A binder at this site on a DUF2787 family protein from Psychromonas had to cover a helical leucine while satisfying the amides, backbone groups and acidic side chains around it. Burying such polar groups is costly unless new partners replace the water they lose.

Target sequence: MNIKLNKSSLNVSSKLLKQLNKQIELNGVTDEDSEITINFRDLSYSAKEGGYHPVEISMRKDLFTSNWDLLYITDFAFYGLHYPELCMEFDFNFELKAFFMINCGSRSLSDSEVKGFYKLWQTSFISSLESDVFDEIEVSSY

Starting nanobody (VHH): DVQLQESGGGLVQAGGSLRLSCAASGSISSFKIMGWWRQAPGKEREFVARIRKNGSTKLADSVKGRFTISIDSAENTLALQMNRLKPEDTAVYYCFAYNSDVYWGQGTQVTVSS

Predicted complex (target, then binder):
């Protein structure tokens, strides 16, 4: 199964969609599913050694169009000096049309600086996918 | 380049069992996902089962409770145990493996007679 995304507040690259659809097919997601979450991990990422941050992307089927809507794209990072904890670093929330960043307030997805950051992030994330940096990719569907 | 080789297909009566195996030219522990798809004559390819490196499995609804997917690390093989076979299970079964690219085997024919 290959999904099509409805138009969203941010310009989702066809390369990114192609990568998401690869995972959807390989994990046996079907037309009967209405929600998909894909979690990308570099298992060597740690607070001490660094590495590639986990990324989670969630989507929901639009029953009216049969296309899919992005729900969120979330990046995680370790925070804390002595007892580091994996926390949300930033989040593009498509349902709320808001961008959240740790230790910062929220901003609109329509904000030009948020759109600029998304473009840079998306390019970097696609490069990471093409370089196969995530050694665990979990797909959940309902 | 990774090569996948299926074995264990054949002709079996309805209600019978078969065990498919898939051998890889490299270590199967290096793959993020391995699994099986099948294609019946005149139909599109259909997902059957996949297993992740961490041991997590998913099976298609049509085969749940009848098929089991597993990895034998000692033999470096992926297996599909197929029980209570039905004529509807007749297809060519393809092994696949994923790391940075998707690799496919040549396929093995499974025929279930009524």
């Amino acid at each position: 199964m290959n999904i099509k995304l409805n138009k969203s507040s941010l310009n989702v690259s066809s390369k990114l969609l192609k990568q998401l659809n690869k995972q959807i097919e390989l994990n046996g997601v079907t037309d009967e599913d209405s929600e998909i979450t894909i979690n990308f991990r570099d298992l060597s990422y740690s607070a001490k050694e660094g590495g590639y941050h986990p990324v989670e992307i969630s989507m929901r089927k639009d029953l009216f169009t049969s296309n899919w809507d992005l729900l969120y794209i979330t990046d995680f990072a370790f925070y804390g000096l002595h007892y580091p904890e994996l926390c949300m670093e930033f989040d593009f929330n498509f349902e709320l049309k808001a961008f959240f960043m740790i230790n910062c307030g929220s901003r609109s997805l329509s904000d030009s600086e948020v759109k600029g950051f998304y473009k840079l992030w998306q390019t970097s994330f696609i490069s990471s996918l093409e370089s196969d940096v995530f050694d665990e990719i979990e797909v959940s569907s309902y | 380049d990774v090569q996948l080789q299926e074995s264990g297909g054949g002709l079996v009566q309805a209600g019978g069992s078969l065990r498919l195996s898939c051998a890889a030219s490299g270590s199967i522990s290096s793959f993020k996902i391995m699994g099986w798809w099948r294609q019946a004559p005149g139909k599109e390819r259909e997902f059957v089962a996949r297993i992740r490196k961490n041991g997590s499995t998913k099976l298609a609804d049509s085969v749940k409770g009848r098929f089991t997917i597993s990895i034998d690390s000692a033999e470096n093989t992926l297996a599909l145990q197929m029980n209570r076979l039905k004529p509807e299970d007749t297809a060519v079964y393809y092994c696949f493996a994923y790391n940075s690219d998707v690799y496919w085997g040549q396929g093995t024919q499974v025929t279930v007679s009524s």

Numbering runs sequentially along each chain rather than by an antibody scheme. Every structure and effect on binding here came from computation, not experiment. Each variant was built on and compared with the reference, meaning the best design up to that point.

The variant with lysine in place of Arg50 and arginine in place of Ser100 was predicted to lose a great deal of affinity. Arg50 in CDR2 had hydrogen-bonded to target Asn27, and Ser100 in CDR3 had rested against target Asp132. The variant could not be placed reliably, and the loss could not be assigned to either change.

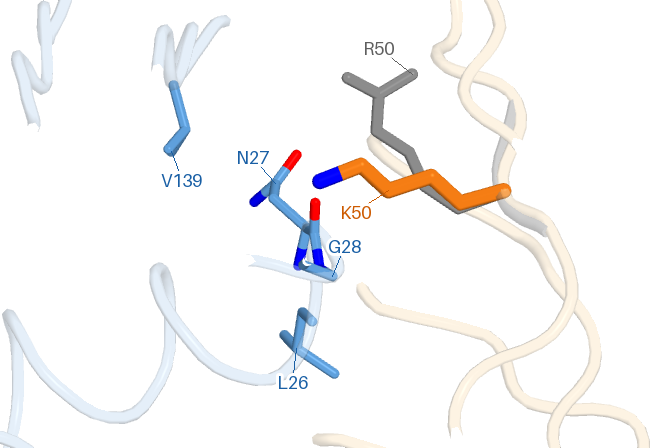
Lysine in place of Arg50, laid onto the reference pose near target Asn27, with the old side chain gray, the new one orange and target residues blue. In every panel, a dashed line is a polar contact in that particular model; a bond that most other predictions lack is treated as absent in the text.

With histidine in place of Arg52, predicted binding held about steady, and the arginine stayed. In CDR2 it had hydrogen-bonded to target Asn27 and the Val139 backbone while lying against Glu138. Histidine kept the Asn27 bond and reached the Ile137 backbone instead, suggesting that a full positive charge was dispensable here.

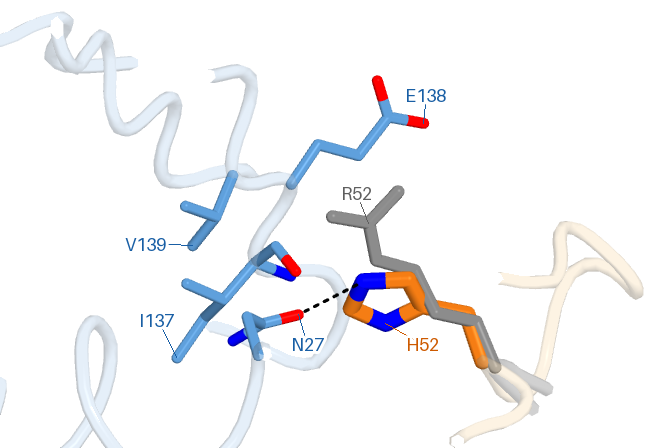
Histidine in place of Arg52, with target Asn27, Ile137, Glu138 and Val139.

The variant with asparagine in place of Ser100 was expected to bind more weakly than the reference. Serine had sat against target Asp132, but no trustworthy structure emerged to show why the larger amide fared worse.

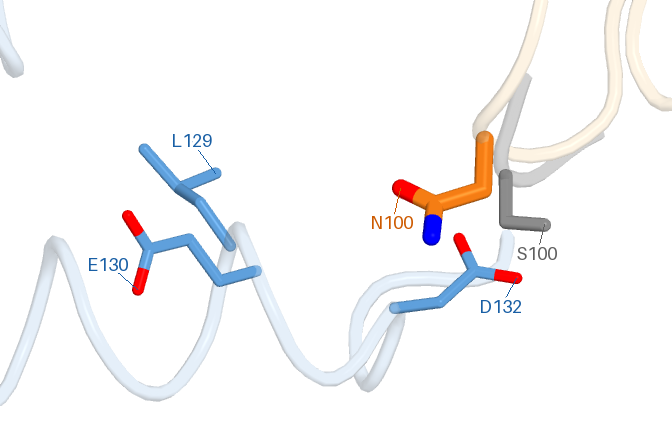
Asparagine in place of Ser100, near target Glu130 and Asp132.

Modelled binding with asparagine in place of Lys58 and phenylalanine in place of Ser100 was much weaker. Lys58 in CDR2 had hydrogen-bonded to target Ser141 and the Gly28 backbone. Asparagine may have fallen short of them, or the nonpolar ring may have suited target Asp132 poorly, but the variant's placement was too uncertain to tell.

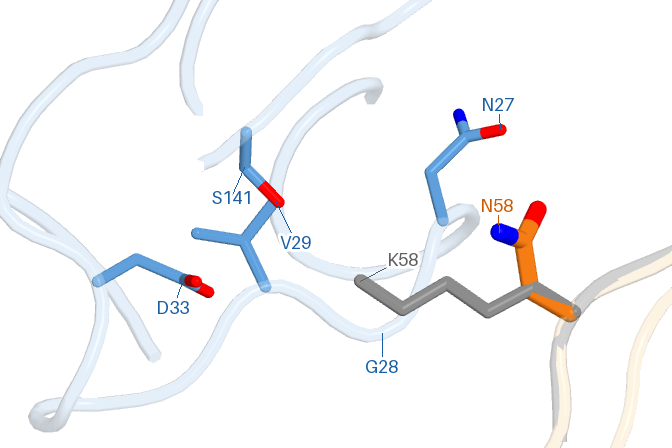
Asparagine in place of Lys58, laid onto the reference pose near target Gly28 and Ser141.

Against the reference, leucine in place of Lys32 with phenylalanine in place of Tyr98 was computed to be far weaker. Lys32 in CDR1 had formed a salt bridge with target Asp132 and bonded to the Phe134 backbone. Tyr98 in CDR3 had covered target Lys22 and Leu26 and hydrogen-bonded to Gln23. Both changes removed polar groups, so either could have mattered, and no dependable pose resulted.

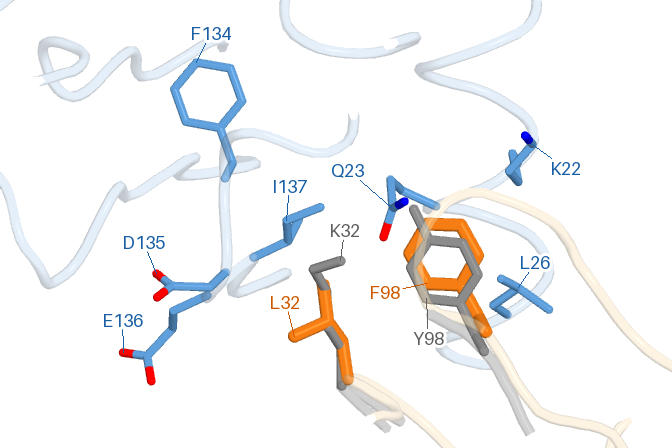
Leucine in place of Lys32 and phenylalanine in place of Tyr98, with target Gln23, Leu26, Phe134 and Asp135.

Binding was predicted to be badly impaired by lysine in place of Arg52 plus arginine in place of Tyr98. The first shortened a side chain that had reached target Asn27 and Val139, and the second swapped a ring for a positive charge near target Lys22. The new contacts could not be established.

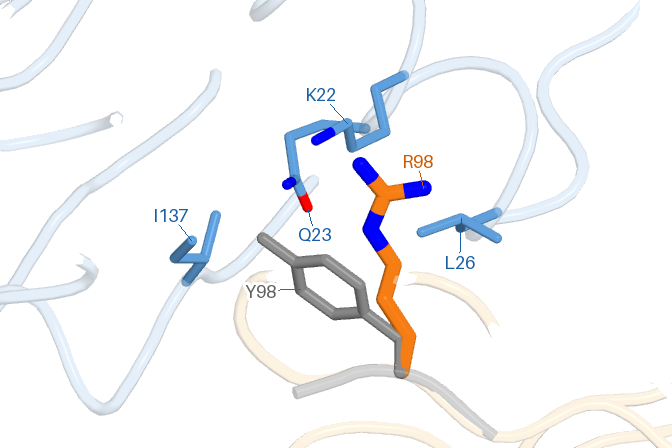
Arginine in place of Tyr98, laid onto the reference pose by target Lys22, Gln23 and Leu26.

The variant with aspartate in place of Ser100 was predicted to lose affinity sharply. It gave no reliable pose, but serine had touched target Asp132, so repulsion between carboxylates was a plausible reason for aspartate faring worse than the similarly sized asparagine.

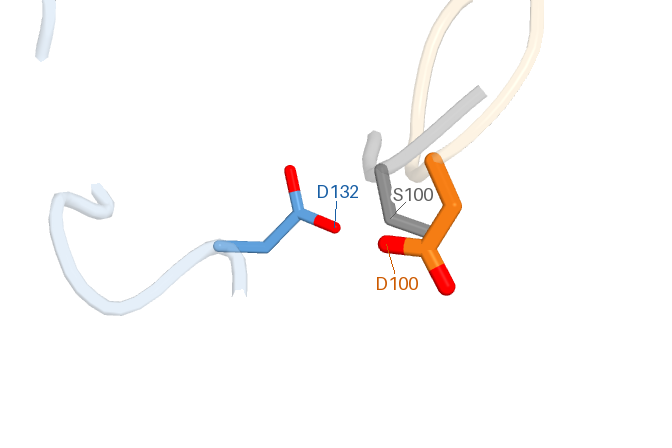
Aspartate in place of Ser100, beside target Asp132.

With leucine in place of Ile33 and arginine in place of Ser100, predicted binding improved, and this became the reference. Ile33 in CDR1 had only grazed the target helix, whereas leucine settled against its Leu26. Arg100 kept the contact with target Asp132, hydrogen-bonded to the Glu130 backbone and used its own backbone to bond to Lys22. Either change could have driven the gain. Since Arg100 was acceptable here, the first variant's loss more likely involved Lys50.

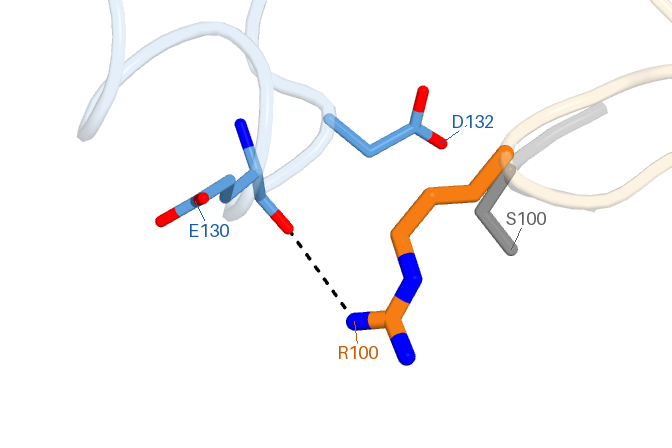
Arginine in place of Ser100, with target Glu130 and Asp132.

The variant with lysine in place of Arg100 was expected to bind on par with the reference, which kept arginine. Lysine still lay against target Asp132 but lacked the bonds to Lys22 and Glu130, suggesting that positive charge mattered more than those particular bonds.

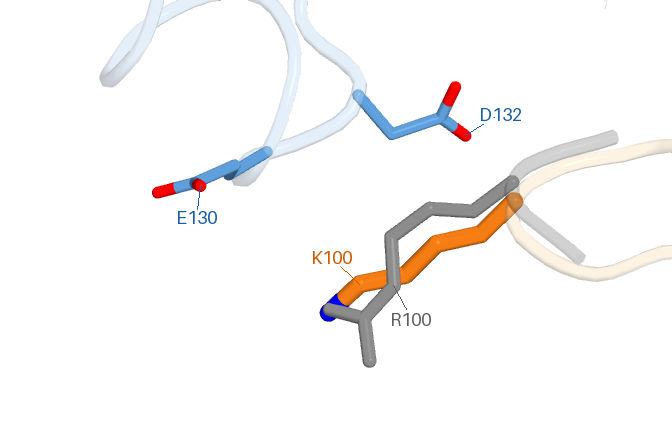
Lysine in place of Arg100, with target Glu130 and Asp132.

Modelled binding with tyrosine in place of Arg52 was stronger, and the change was carried forward. In the reference, arginine had touched target Glu138 and bonded to the Val139 backbone, but no longer to Asn27. Tyrosine made all three contacts, while binder Asn54 and Lys58 gained hydrogen bonds to target Glu138 and Ser141, respectively. The stiffer side chain may have seated CDR2 better as a whole.

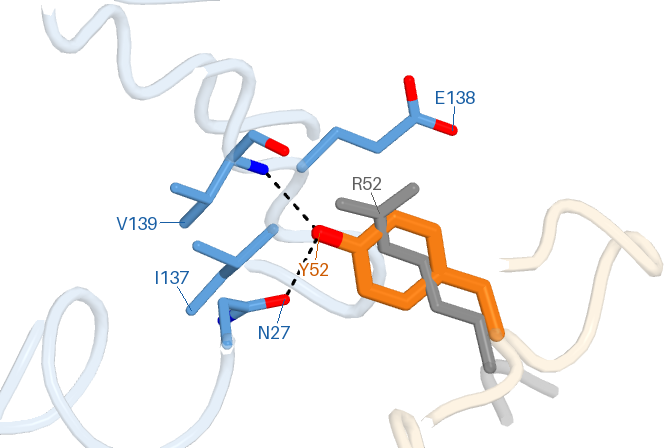
Tyrosine in place of Arg52, with target Asn27, Glu138 and Val139.

Compared with the reference, arginine in place of Tyr98, now alone, gave much weaker computed binding. No credible pose emerged, but the change probably sacrificed the ring's fit over target Lys22 and Leu26 while bringing like charges together.

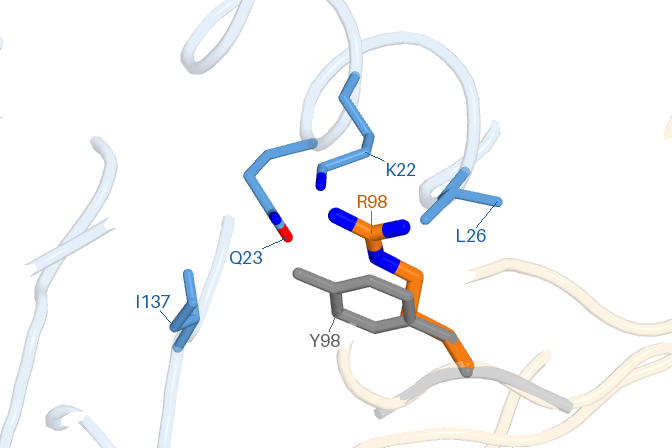
Arginine in place of Tyr98, overlaid on the reference pose near target Lys22, Gln23 and Leu26.

Predicted binding was severely impaired by tyrosine in place of Lys58 with tyrosine in place of Val102. Lys58 had bonded to target Ser141 and the backbones of Asn27 and Gly28, while Val102 in CDR3 had touched target Leu26. Lost hydrogen bonds or crowding could have been responsible, though the variant's position remained unresolved.

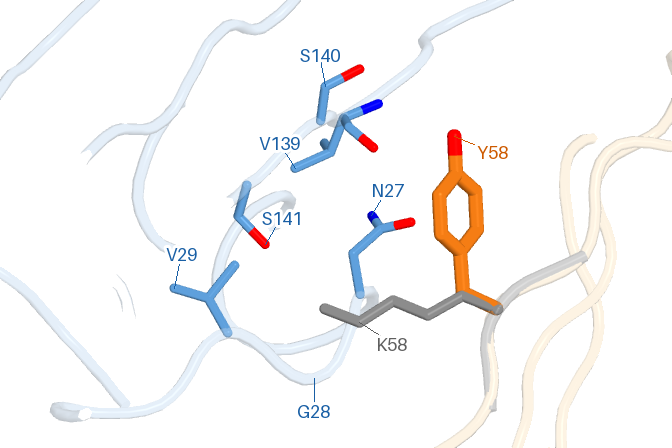
Tyrosine in place of Lys58, laid onto the reference pose by target Asn27, Gly28 and Ser141.

The variant with aspartate in place of Ser29 was predicted to keep roughly the reference's affinity and was not retained. Neither residue at this CDR1 position made a consistent contact with the target.

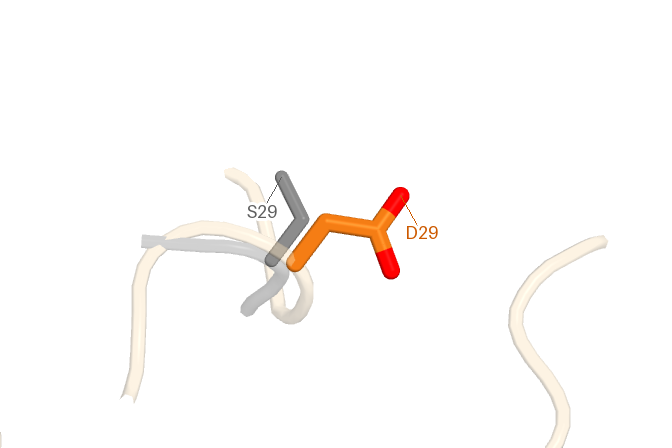
Aspartate in place of Ser29, with no target residue near enough to draw.

With leucine in place of Phe96, computed binding improved, giving a new reference. Both side chains lay against target Leu26 from CDR3, so the contacts did not explain the gain. The smaller aliphatic group may simply have fitted more comfortably.

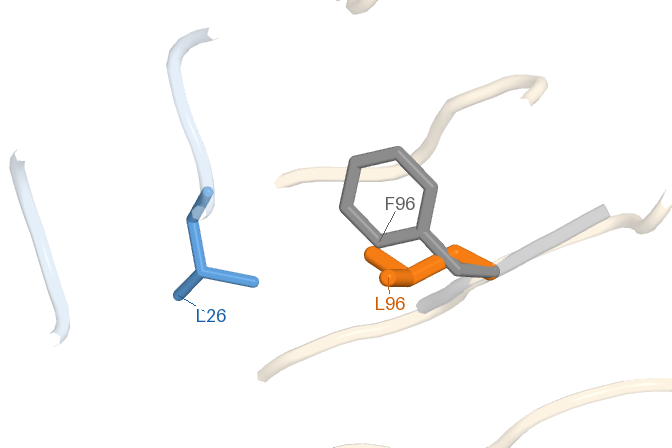
Leucine in place of Phe96, beside target Leu26.

The variant with serine in place of Asn99 was expected to bind about as well as the reference, and asparagine stayed. Either CDR3 residue only brushed target Asp132. Elsewhere, binder Lys32 regained a bond to the target's Phe134 backbone, while binder Leu33 lost contact with target Leu26.

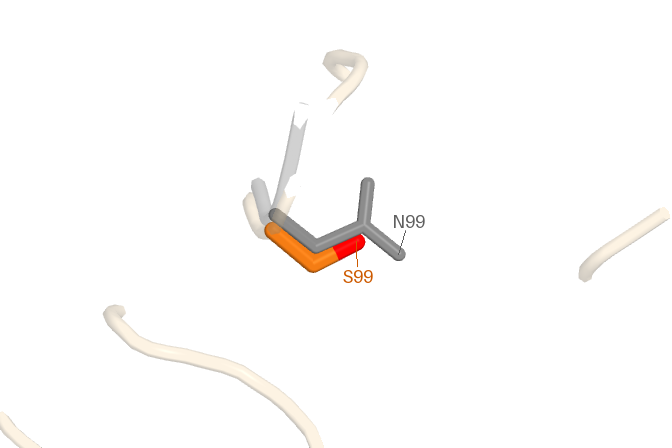
Serine in place of Asn99, with no target residue close enough to show.

Modelled binding with serine in place of Lys32 and phenylalanine in place of Val102 was far weaker. Serine could not reproduce the salt bridge to target Asp132, and phenylalanine added bulk where valine had met target Leu26. Without a reliable structure or separate tests, both remained suspects.

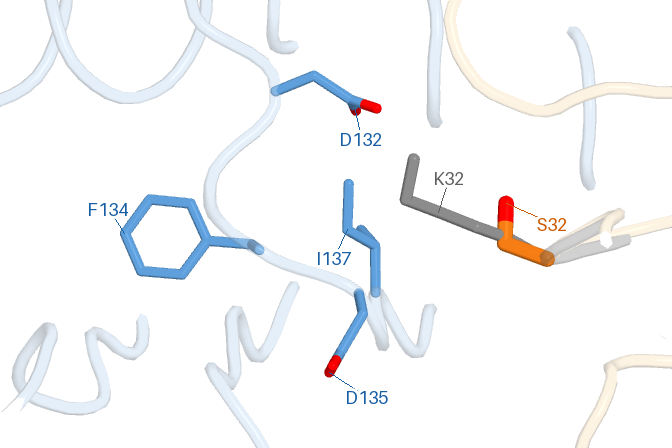
Serine in place of Lys32, laid onto the reference pose near target Asp132, Phe134 and Asp135.

Against the reference, tryptophan in place of Tyr52 with serine in place of Arg100 was predicted to be much weaker. Tryptophan kept the bond to target Asn27 but shifted from Glu138 and Val139 to Ile137, and serine lost the bond to the target's Glu130 backbone. Binder Leu33, Asn54 and Lys58 also lost contacts, although Lys32 gained one. The larger ring may have displaced CDR2, but its effect could not be separated from the loss of arginine.

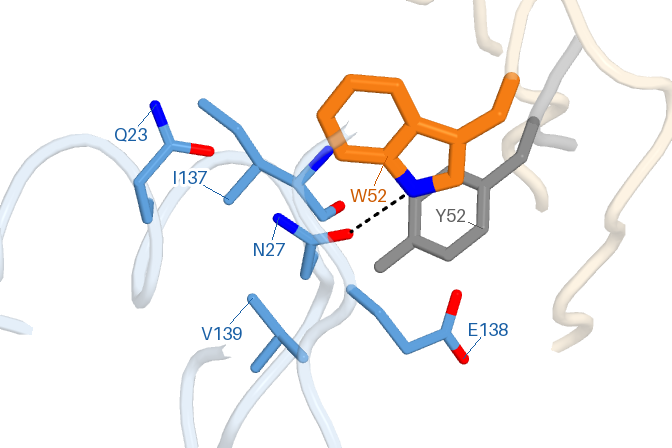
Tryptophan in place of Tyr52, with target Asn27, Ile137, Glu138 and Val139.

Computed binding was greatly impaired by leucine in place of Lys58. Lysine's hydrogen bonds to target Asn27, Gly28 and Ser141 gave way to a glancing touch on Asn27, and binder Leu33 came off target Leu26. This polar patch apparently needed a long, flexible donor, which also fitted the losses in the variants carrying asparagine or tyrosine here.

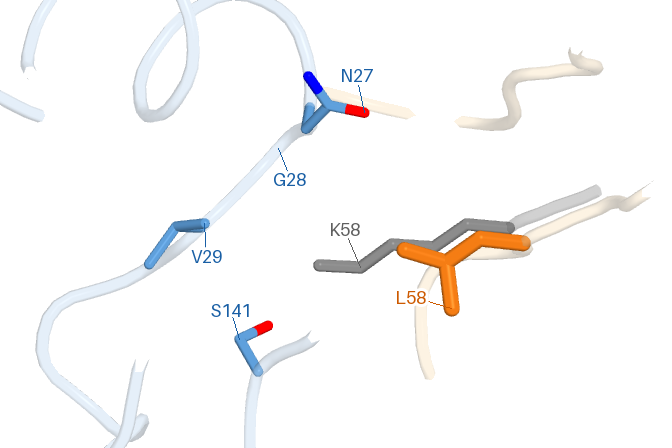
Leucine in place of Lys58, with target Asn27, Gly28 and Ser141.

The best design overall carried leucine in place of Ile33, tyrosine in place of Arg52, leucine in place of Phe96 and arginine in place of Ser100. It was predicted to bind far better than the starting nanobody, with a confidently modelled interface.

Final sequence: DVQLQESGGGLVQAGGSLRLSCAASGSISSFKLMGWWRQAPGKEREFVARIYKNGSTKLADSVKGRFTISIDSAENTLALQMNRLKPEDTAVYYCLAYNRDVYWGQGTQVTVSS

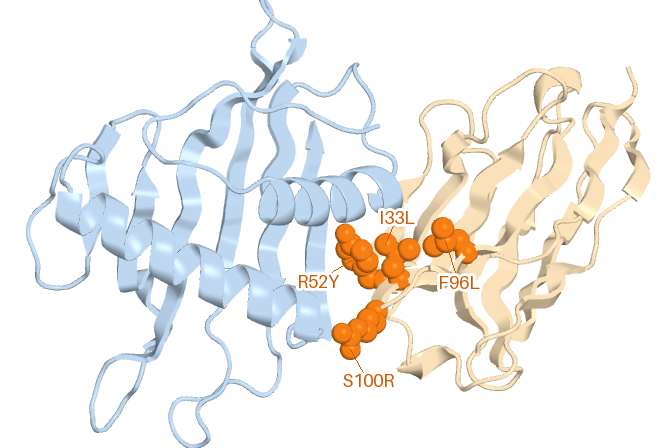
The final complex, with the target pale blue, the binder pale orange and side chains that differ from the start as orange spheres.

The predictions favored surrounding target Leu26 with modest aliphatic side chains at binder positions 33, 96 and 102, plus the ring of Tyr98. Along target Asn27 and the neighboring strand, they favored hydrogen bonding from binder Arg50, Tyr52, Asn54 and Lys58, with single changes supporting Tyr52 and Lys58 most directly. Near target Asp132, they favored positive charge: arginine or lysine at binder position 100, and probably Lys32, which was only ever changed alongside another residue. Framework Trp37 and Phe47 also lay against the target but went untested.

The clearest things to avoid in the binder were aspartate or asparagine at 100, arginine at 98 and leucine at 58. Tryptophan at 52 and aromatic rings at 102 also accompanied large predicted losses, though only in paired changes.